The target is a polymer-forming cytoskeletal protein from bacteria, a member of the bactofilin family, whose members assemble into filaments. The sequence used here may be only one domain of it. The binder is a nanobody, a single antibody domain that reaches its target mainly through three loops, CDR1, CDR2 and CDR3. Residues in both chains are numbered sequentially from the first one shown, not by an antibody scheme.

Target sequence: MSRIDSSSPRTAMITDQVEIKGTLAFDGSLEFNGIFEGEIISQGTLTIGSEAVIKAEIQAAKVIIRGKVQGNIIATESVEVCDKAELFGDVQTAKFIVAEAAVFRGRSDPIDGKSAAPEFAPVFRRLTPAPKSR

Starting binder: QVQLVESGGGLVQAGGSLRLSCAASGSLEDFRIAGWYRQAPGKQRELVAAINSDGITVYADSVKGRFTISRDNAKNTVYLQMNSLKPGDTAVYYCNLWGRVGGRSHSYWGQGTQVTVSS

Predicted complex (target, then binder):
């Protein structure tokens, strides 16, 4: 038995030179760094890398956004929009974190009747970016 | 308006089976992702199983091999066949459908149905 077979989280990685359209379904953890359009469904953790561009409906337990996402997210545990990341769409989750330098435009709602208000950063500053006028 | 009606919950002894149903009514044009979630008292809601329009599925590790999600697109209905039930499966089960209305994607939840597994 290898010490890596059953206990450590395994993170699959898709590099920034990949473009996929369709349905991405996975267990465990996946880091996606390419271009994706479609649907993502998982019982685990999705990390969207800083180079990634995602246009998708996403269901997961945790979603960590370091790149750009357009679409709606259901994440039973958490969604984090990291510094310089962008999320355009609605979020339903138990814990929603938006970094100071992140862009978020959409609604956030609780998934289980408890508050899903963003933590750390003042939400009102992140929810009202300048309108697109270009 | 879209409404989701769940049925099939109840009390069952460990080792037994239940089949949950979730039917969508109203003006849903299609649904793309459907799922069953569950929440026990004091716990976070968790995904049990999900299925997309092409029949691609995912399952929580704790239910793999025991539960099967399926869908009937003609009836706008999603099912969860629950076999070999354990006391740890006791929870309120919620149906979720994700679909388009007027070209925009929306997520809809059922009211929940109680599943209680006695030892």

The site lies mostly on neighboring β-strands of the target. Ile41, Ile58 and Ile74 offer greasy surface, while Glu39, Glu57 and Asp90 bring negative charge and Thr23, Gln59, Asn72 and Gln92 can hydrogen-bond. Loop residues, including Asp27, Gln43, Thr76 and Ile111, border the strands. In the starting model, the binder's CDR1 met Glu39, CDR2 covered Thr23 and Ile41, and CDR3 reached across Glu57, Asn72 and Ile74. Framework residues held the edges: Lys64 formed a salt bridge with target Asp27, and Arg45 contacted Ile111.

Every structure and every outcome below was computed, by modelling the complex and judging its interface; nothing was measured. Each round altered the current lead, the best design so far.

## Round 1: Trp98Phe

With Trp98Phe, this binder was predicted to grip the target better, and the swap was carried forward. Residue 98 sits in CDR3. Trp98 had hydrogen-bonded to target Glu57 and lain against Glu57, Asn72 and Ile74. Phe98 gave up the hydrogen bond but kept those neighbors and added Ile58. A plausible reason is that a smaller, wholly nonpolar ring suits this isoleucine-lined patch.

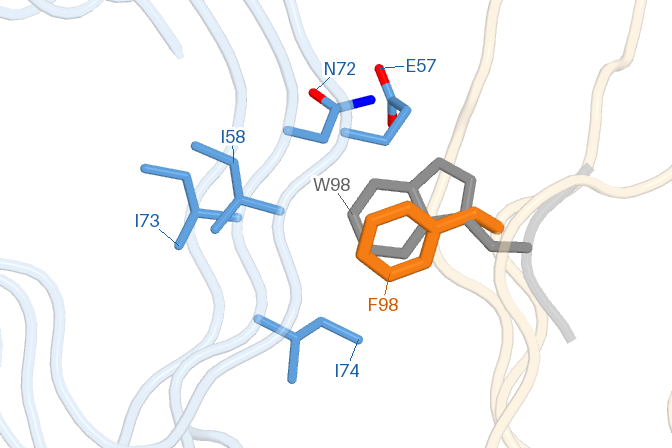
Close-up of Trp98Phe, with the old side chain in gray, the new one in orange and target residues Glu57, Ile58, Asn72, Ile73 and Ile74 in blue. The close-ups each come from a single predicted structure, whose polar contacts are dashed; the discussion ignores those that don't recur across predictions.

## Round 2: Asn96Phe

Judged against the current lead, the Asn96Phe variant's hold on the target was predicted to be far looser, so Asn96 stayed. This CDR3 residue had only grazed target Ile74 and Gln92. Phe96 made fuller contact with Gln59 and Ile74, yet elsewhere the binder's Ile33 lost Ile41 and its Asn52 lost a hydrogen bond to Glu39. Perhaps the bulky ring gained its own contacts at its neighbors' expense.

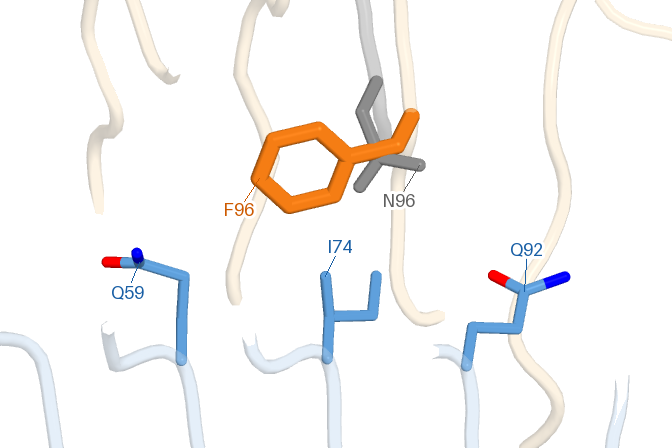
Close-up of Asn96Phe beside target residues Gln59, Ile74 and Gln92.

## Round 3: Asn52Lys

With Asn52Lys engineered into this binder, the target was predicted to find it an essentially unchanged partner; the swap was not kept. Asn52, in CDR2, had hydrogen-bonded to target Thr23 and Glu39 and touched Ile41. Lys52 kept the Thr23 bond and formed a salt bridge with Glu39, but lost Ile41. The new charge pairing may simply have offset what was lost, including contact between the binder's Ile56 and Thr23.

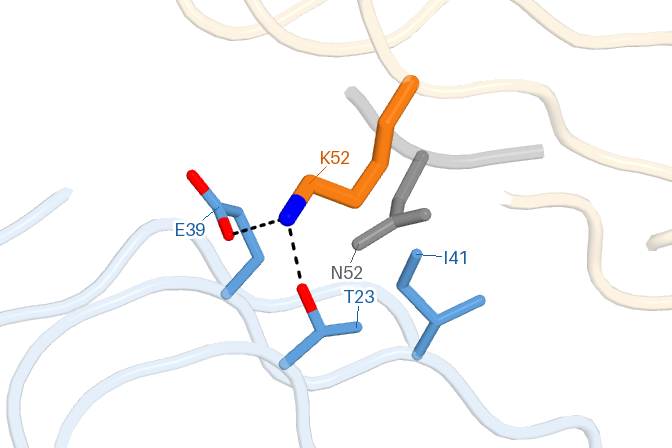
Close-up of Asn52Lys beside target residues Thr23, Glu39 and Ile41.

## Round 4: Asn52Ser + Gly102Asp

After Asn52Ser + Gly102Asp, the binder was predicted to bind tighter, and both swaps entered the current lead. In CDR2, Ser52 retained contact with target Thr23 but gave up the hydrogen bonds to Thr23 and Glu39 and the touch on Ile41. Meanwhile the binder's Ala50 came against Ile41. A smaller residue at 52 may have let the loop sit closer. Residue 102, in CDR3, had no lasting contact with the target before or after, but the swaps came together, so the gain cannot be assigned to either.

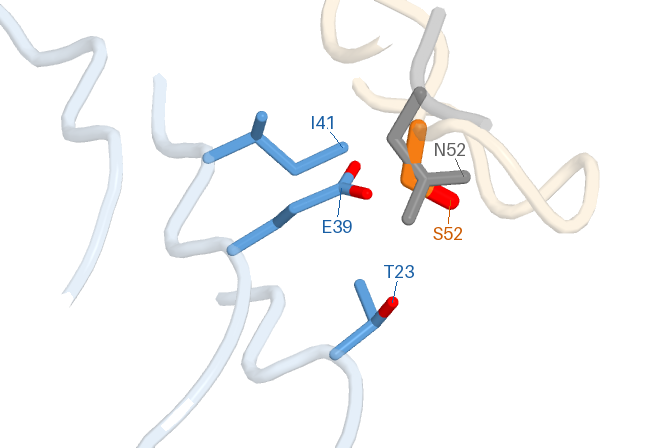
Close-up of Asn52Ser beside target residues Thr23, Glu39 and Ile41.

## Round 5: Ile56Val

Had Ile56Val been adopted, the target was predicted to be held about equally tightly; Ile56 was retained. This CDR2 side chain rested against target Thr23, and Val56 did the same. The two are similar greasy, branched side chains, which probably explains the small effect.

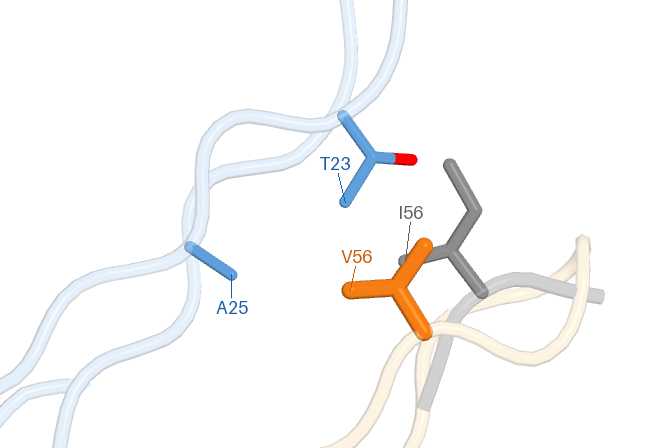
Close-up of Ile56Val beside target residues Thr23 and Ala25.

## Round 6: Arg104Glu

With Arg104Glu, this binder was predicted to grip the target about the same, and the swap was left out. Residue 104 is in CDR3, but neither the positive Arg nor the negative Glu made lasting contact with the target. That distance likely explains why even a reversal of charge mattered little.

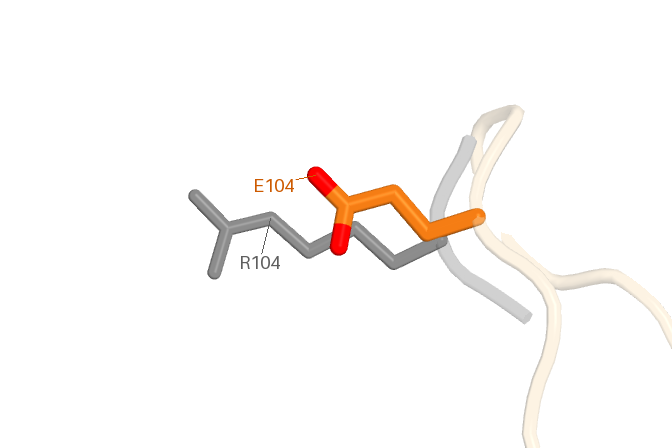
Close-up of Arg104Glu, with no target residue close enough to be drawn.

## Round 7: Ala50Asp + Ser107Tyr

Judged against the current lead, the Ala50Asp + Ser107Tyr variant's hold on the target was predicted to be far looser, and neither swap was kept. In CDR2, Ala50 had rested on target Ile41; Asp50 touched both Ile41 and Gln59. In CDR3, Ser107 had made only slight contact, whereas Tyr107 spread over Asn72, Ile74, Asp90 and Gln92. One possible cost is a negative charge set against greasy Ile41, but the pair was never separated, so the blame stays shared.

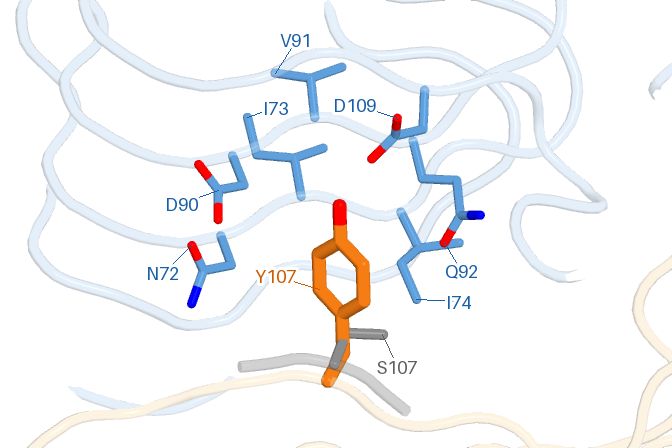
Close-up of Ser107Tyr beside target residues Asn72, Ile73, Ile74, Asp90, Val91, Gln92 and Asp109.

## Round 8: Ser52Arg

With Ser52Arg engineered into this binder, the target was predicted to find it a far looser partner, so Ser52 stayed. Ser52 had touched target Thr23. The model could not place the Arg52 variant reliably, so its contacts cannot be read. Arg's much greater size may be poorly accommodated here.

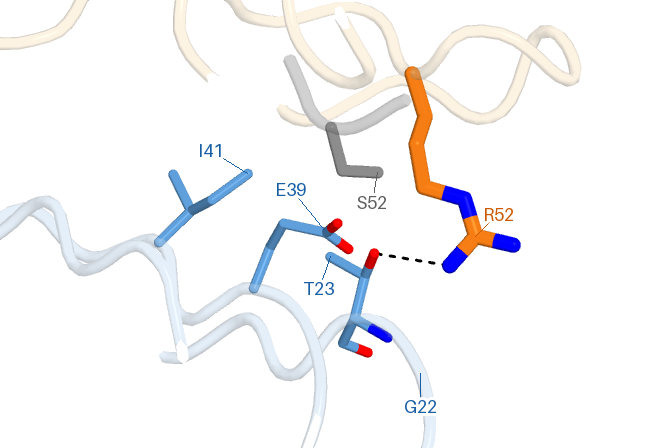
Close-up of Ser52Arg beside target residues Gly22, Thr23, Glu39 and Ile41.

## Round 9: Asp54Glu + Thr57Pro

After Asp54Glu + Thr57Pro, the binder was predicted to bind about as before, and neither swap was carried forward. Both lie in CDR2. Asp54 had hydrogen-bonded to target Thr23; Glu54 kept that bond and added one to Thr23's backbone. Thr57 and Pro57 each made only faint contact with Ile41. Glu preserves Asp's negative charge and bonding ability, which fits the small change, although Ala50 lost its contact with Ile41.

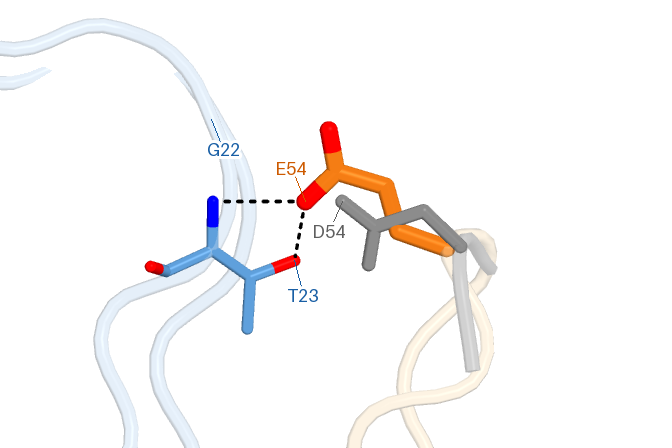
Close-up of Asp54Glu beside target residues Gly22 and Thr23.

## Round 10: Thr57Pro + Arg104Glu

Had Thr57Pro + Arg104Glu been adopted, the target was predicted to be held about equally tightly; the current lead stood. Pro57 again only brushed target Ile41, as Thr57 had, and residue 104 again stayed clear of the target. Ala50 lost Ile41 here too. With so little direct contact at either position, a small effect is unsurprising.

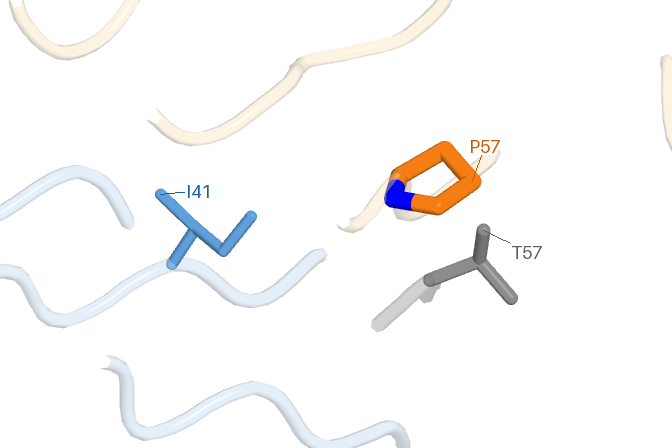
Close-up of Thr57Pro beside target residue Ile41.

## Round 11: Ser52Asn + Phe98Trp

With Ser52Asn + Phe98Trp, this binder was predicted to grip the target far worse, and both swaps were rejected. They restored the starting residues at 52 and 98. Asn52 regained hydrogen bonds to target Thr23 and Glu39, and Trp98 covered Glu57, Asn72, Ile73 and Ile74. However, Ala50 lost Ile41 and Ser53 lost its hydrogen bonds to Glu39. The larger side chains may have disturbed this neighboring fit, but their separate shares are unknown.

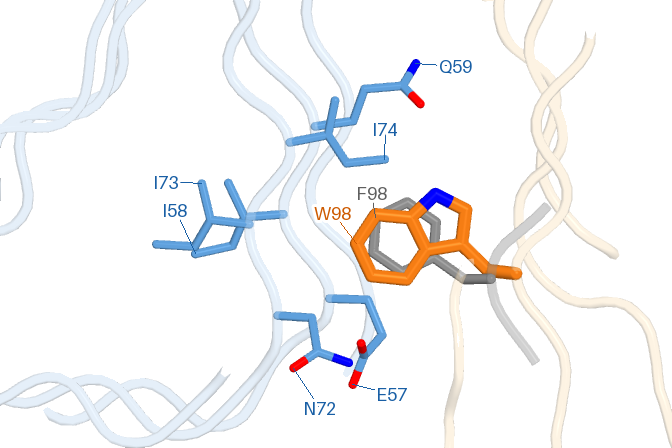
Close-up of Phe98Trp beside target residues Glu57, Ile58, Gln59, Asn72, Ile73 and Ile74.

## Round 12: Ser52Asn + His106Gly

Judged against the current lead, the Ser52Asn + His106Gly variant's hold on the target was predicted to be looser, so neither swap was kept. Asn52 again bonded to target Thr23 and Glu39 and touched Ile41, while Ala50 lost Ile41. In CDR3, His106 had only skimmed Asn72 and Asp90, and Gly106 reached just Asn72. Nearby, Ser105 lost a backbone hydrogen bond to Asn72. Glycine's added flexibility might have contributed, but the two effects cannot be separated.

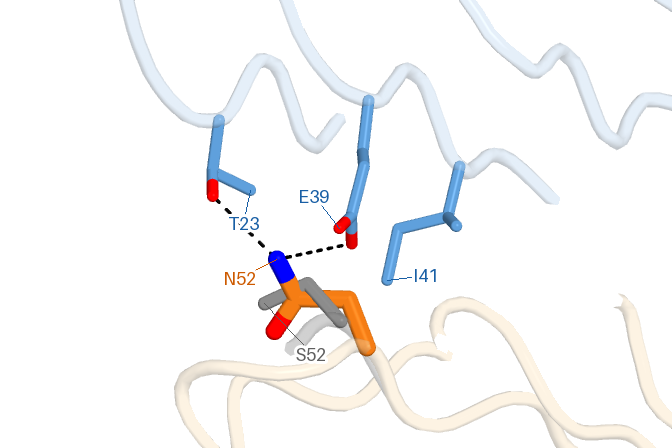
Close-up of Ser52Asn beside target residues Thr23, Glu39 and Ile41.

## Round 13: Ser52Phe

With Ser52Phe engineered into this binder, the target was predicted to find it a far looser partner, and Ser52 remained. The variant had no dependable modelled placement, so no new contacts can be described. A large aromatic ring may be too bulky where Ser52 had met target Thr23.

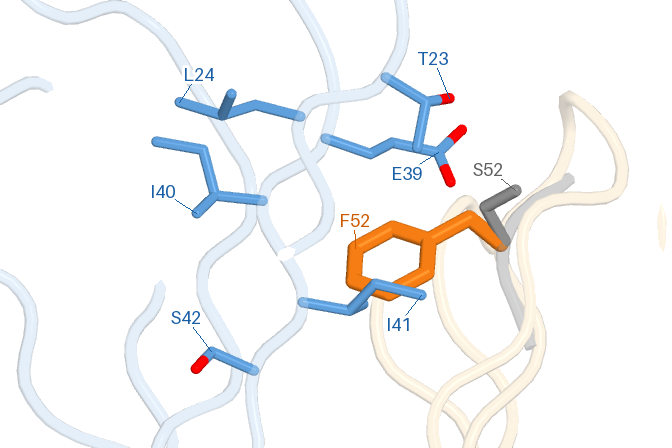
Close-up of Ser52Phe, laid onto the earlier design's pose, beside target residues Thr23, Leu24, Glu39, Ile40, Ile41 and Ser42.

## Round 14: Arg32Lys

After Arg32Lys, the binder was predicted to bind about as before, and Arg32 was retained. In CDR1, Arg32 had lain against target Glu39 and formed a salt bridge with it. Lys32 kept the contact but not the salt bridge. Keeping a positive charge near Glu39 may have been enough.

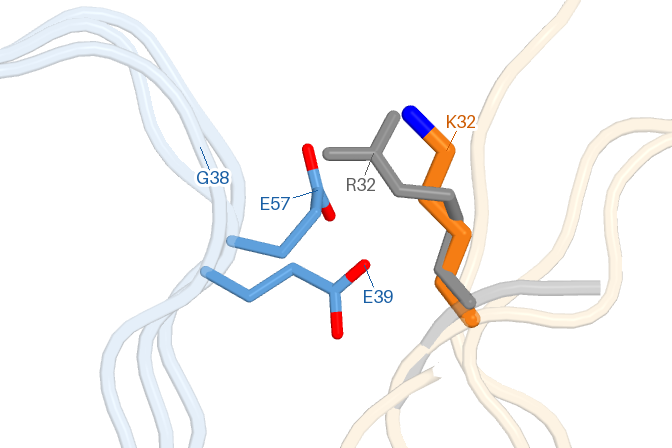
Close-up of Arg32Lys beside target residues Gly38, Glu39 and Glu57.

## Round 15: Ser52Lys

Had Ser52Lys been adopted, the target was predicted to be held more weakly, so the swap was not carried forward. Lys52 kept contact with target Thr23, hydrogen-bonded to it and formed a salt bridge with Glu39. Yet Ile33 lost Glu57, Leu47 lost Gln59, and Gln44 lost its bond to the backbone of Thr76. The long side chain's local gains may not have repaid those losses.

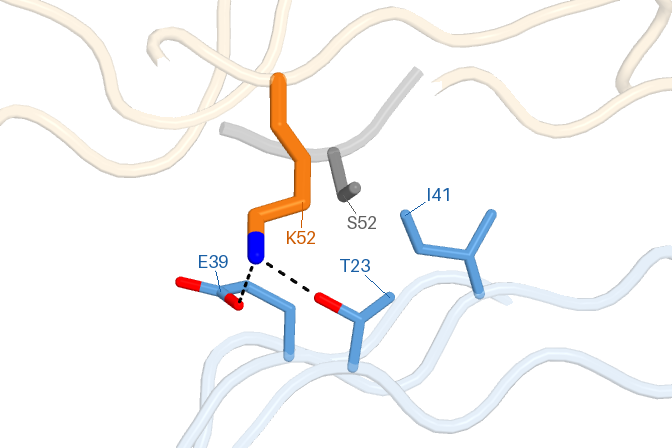
Close-up of Ser52Lys beside target residues Thr23, Glu39 and Ile41.

## The best design

The best design was the lead from round 4, carrying Asn52Ser, Trp98Phe and Gly102Asp. It was predicted to bind far better than the starting binder, with a confidently modelled interface.

Final binder: QVQLVESGGGLVQAGGSLRLSCAASGSLEDFRIAGWYRQAPGKQRELVAAISSDGITVYADSVKGRFTISRDNAKNTVYLQMNSLKPGDTAVYYCNLFGRVDGRSHSYWGQGTQVTVSS

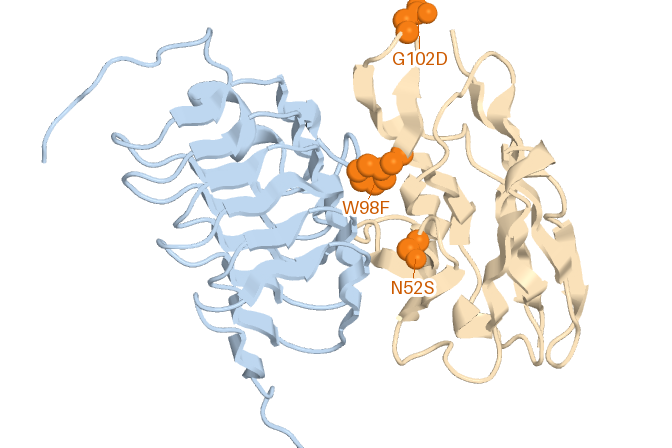
The whole final complex, with the target in pale blue, the binder in pale orange and the side chains that differ from the start as orange spheres.

## What this target wants from a binder

The predictions favored a close fit over simply adding contacts. At position 98, they favored Phe against the target's Glu57, Asn72 and Ile74; Trp was weaker in the starting context. At 52, they favored small Ser near Thr23. Lys, Arg and Phe each fared worse alone, and Asn did so in combinations, even when it or Lys gained polar bonds to Glu39. Because Ser52 arrived with Asp102, the latter's contribution remains open.

Asn96 is best kept from becoming a bulky Phe. Small Ala50 suits greasy Ile41, though the warning against Asp there rests on a paired swap. Position 32 wants a positive charge facing Glu39, and Arg or Lys served. Position 54 suits an acidic side chain that can bond to Thr23, and 56 a branched, greasy one. Position 104 tolerated reversed charge.

At the edges, Lys64 pairs with Asp27, Arg45 reaches Ile111 and Trp109 meets Ile74, Gln92 and Ile111. These were never varied, so keeping them is a cautious choice, not a tested rule. Above all, the predictions advise against paying for one new bond or ring contact by disturbing the neighbors that already fit.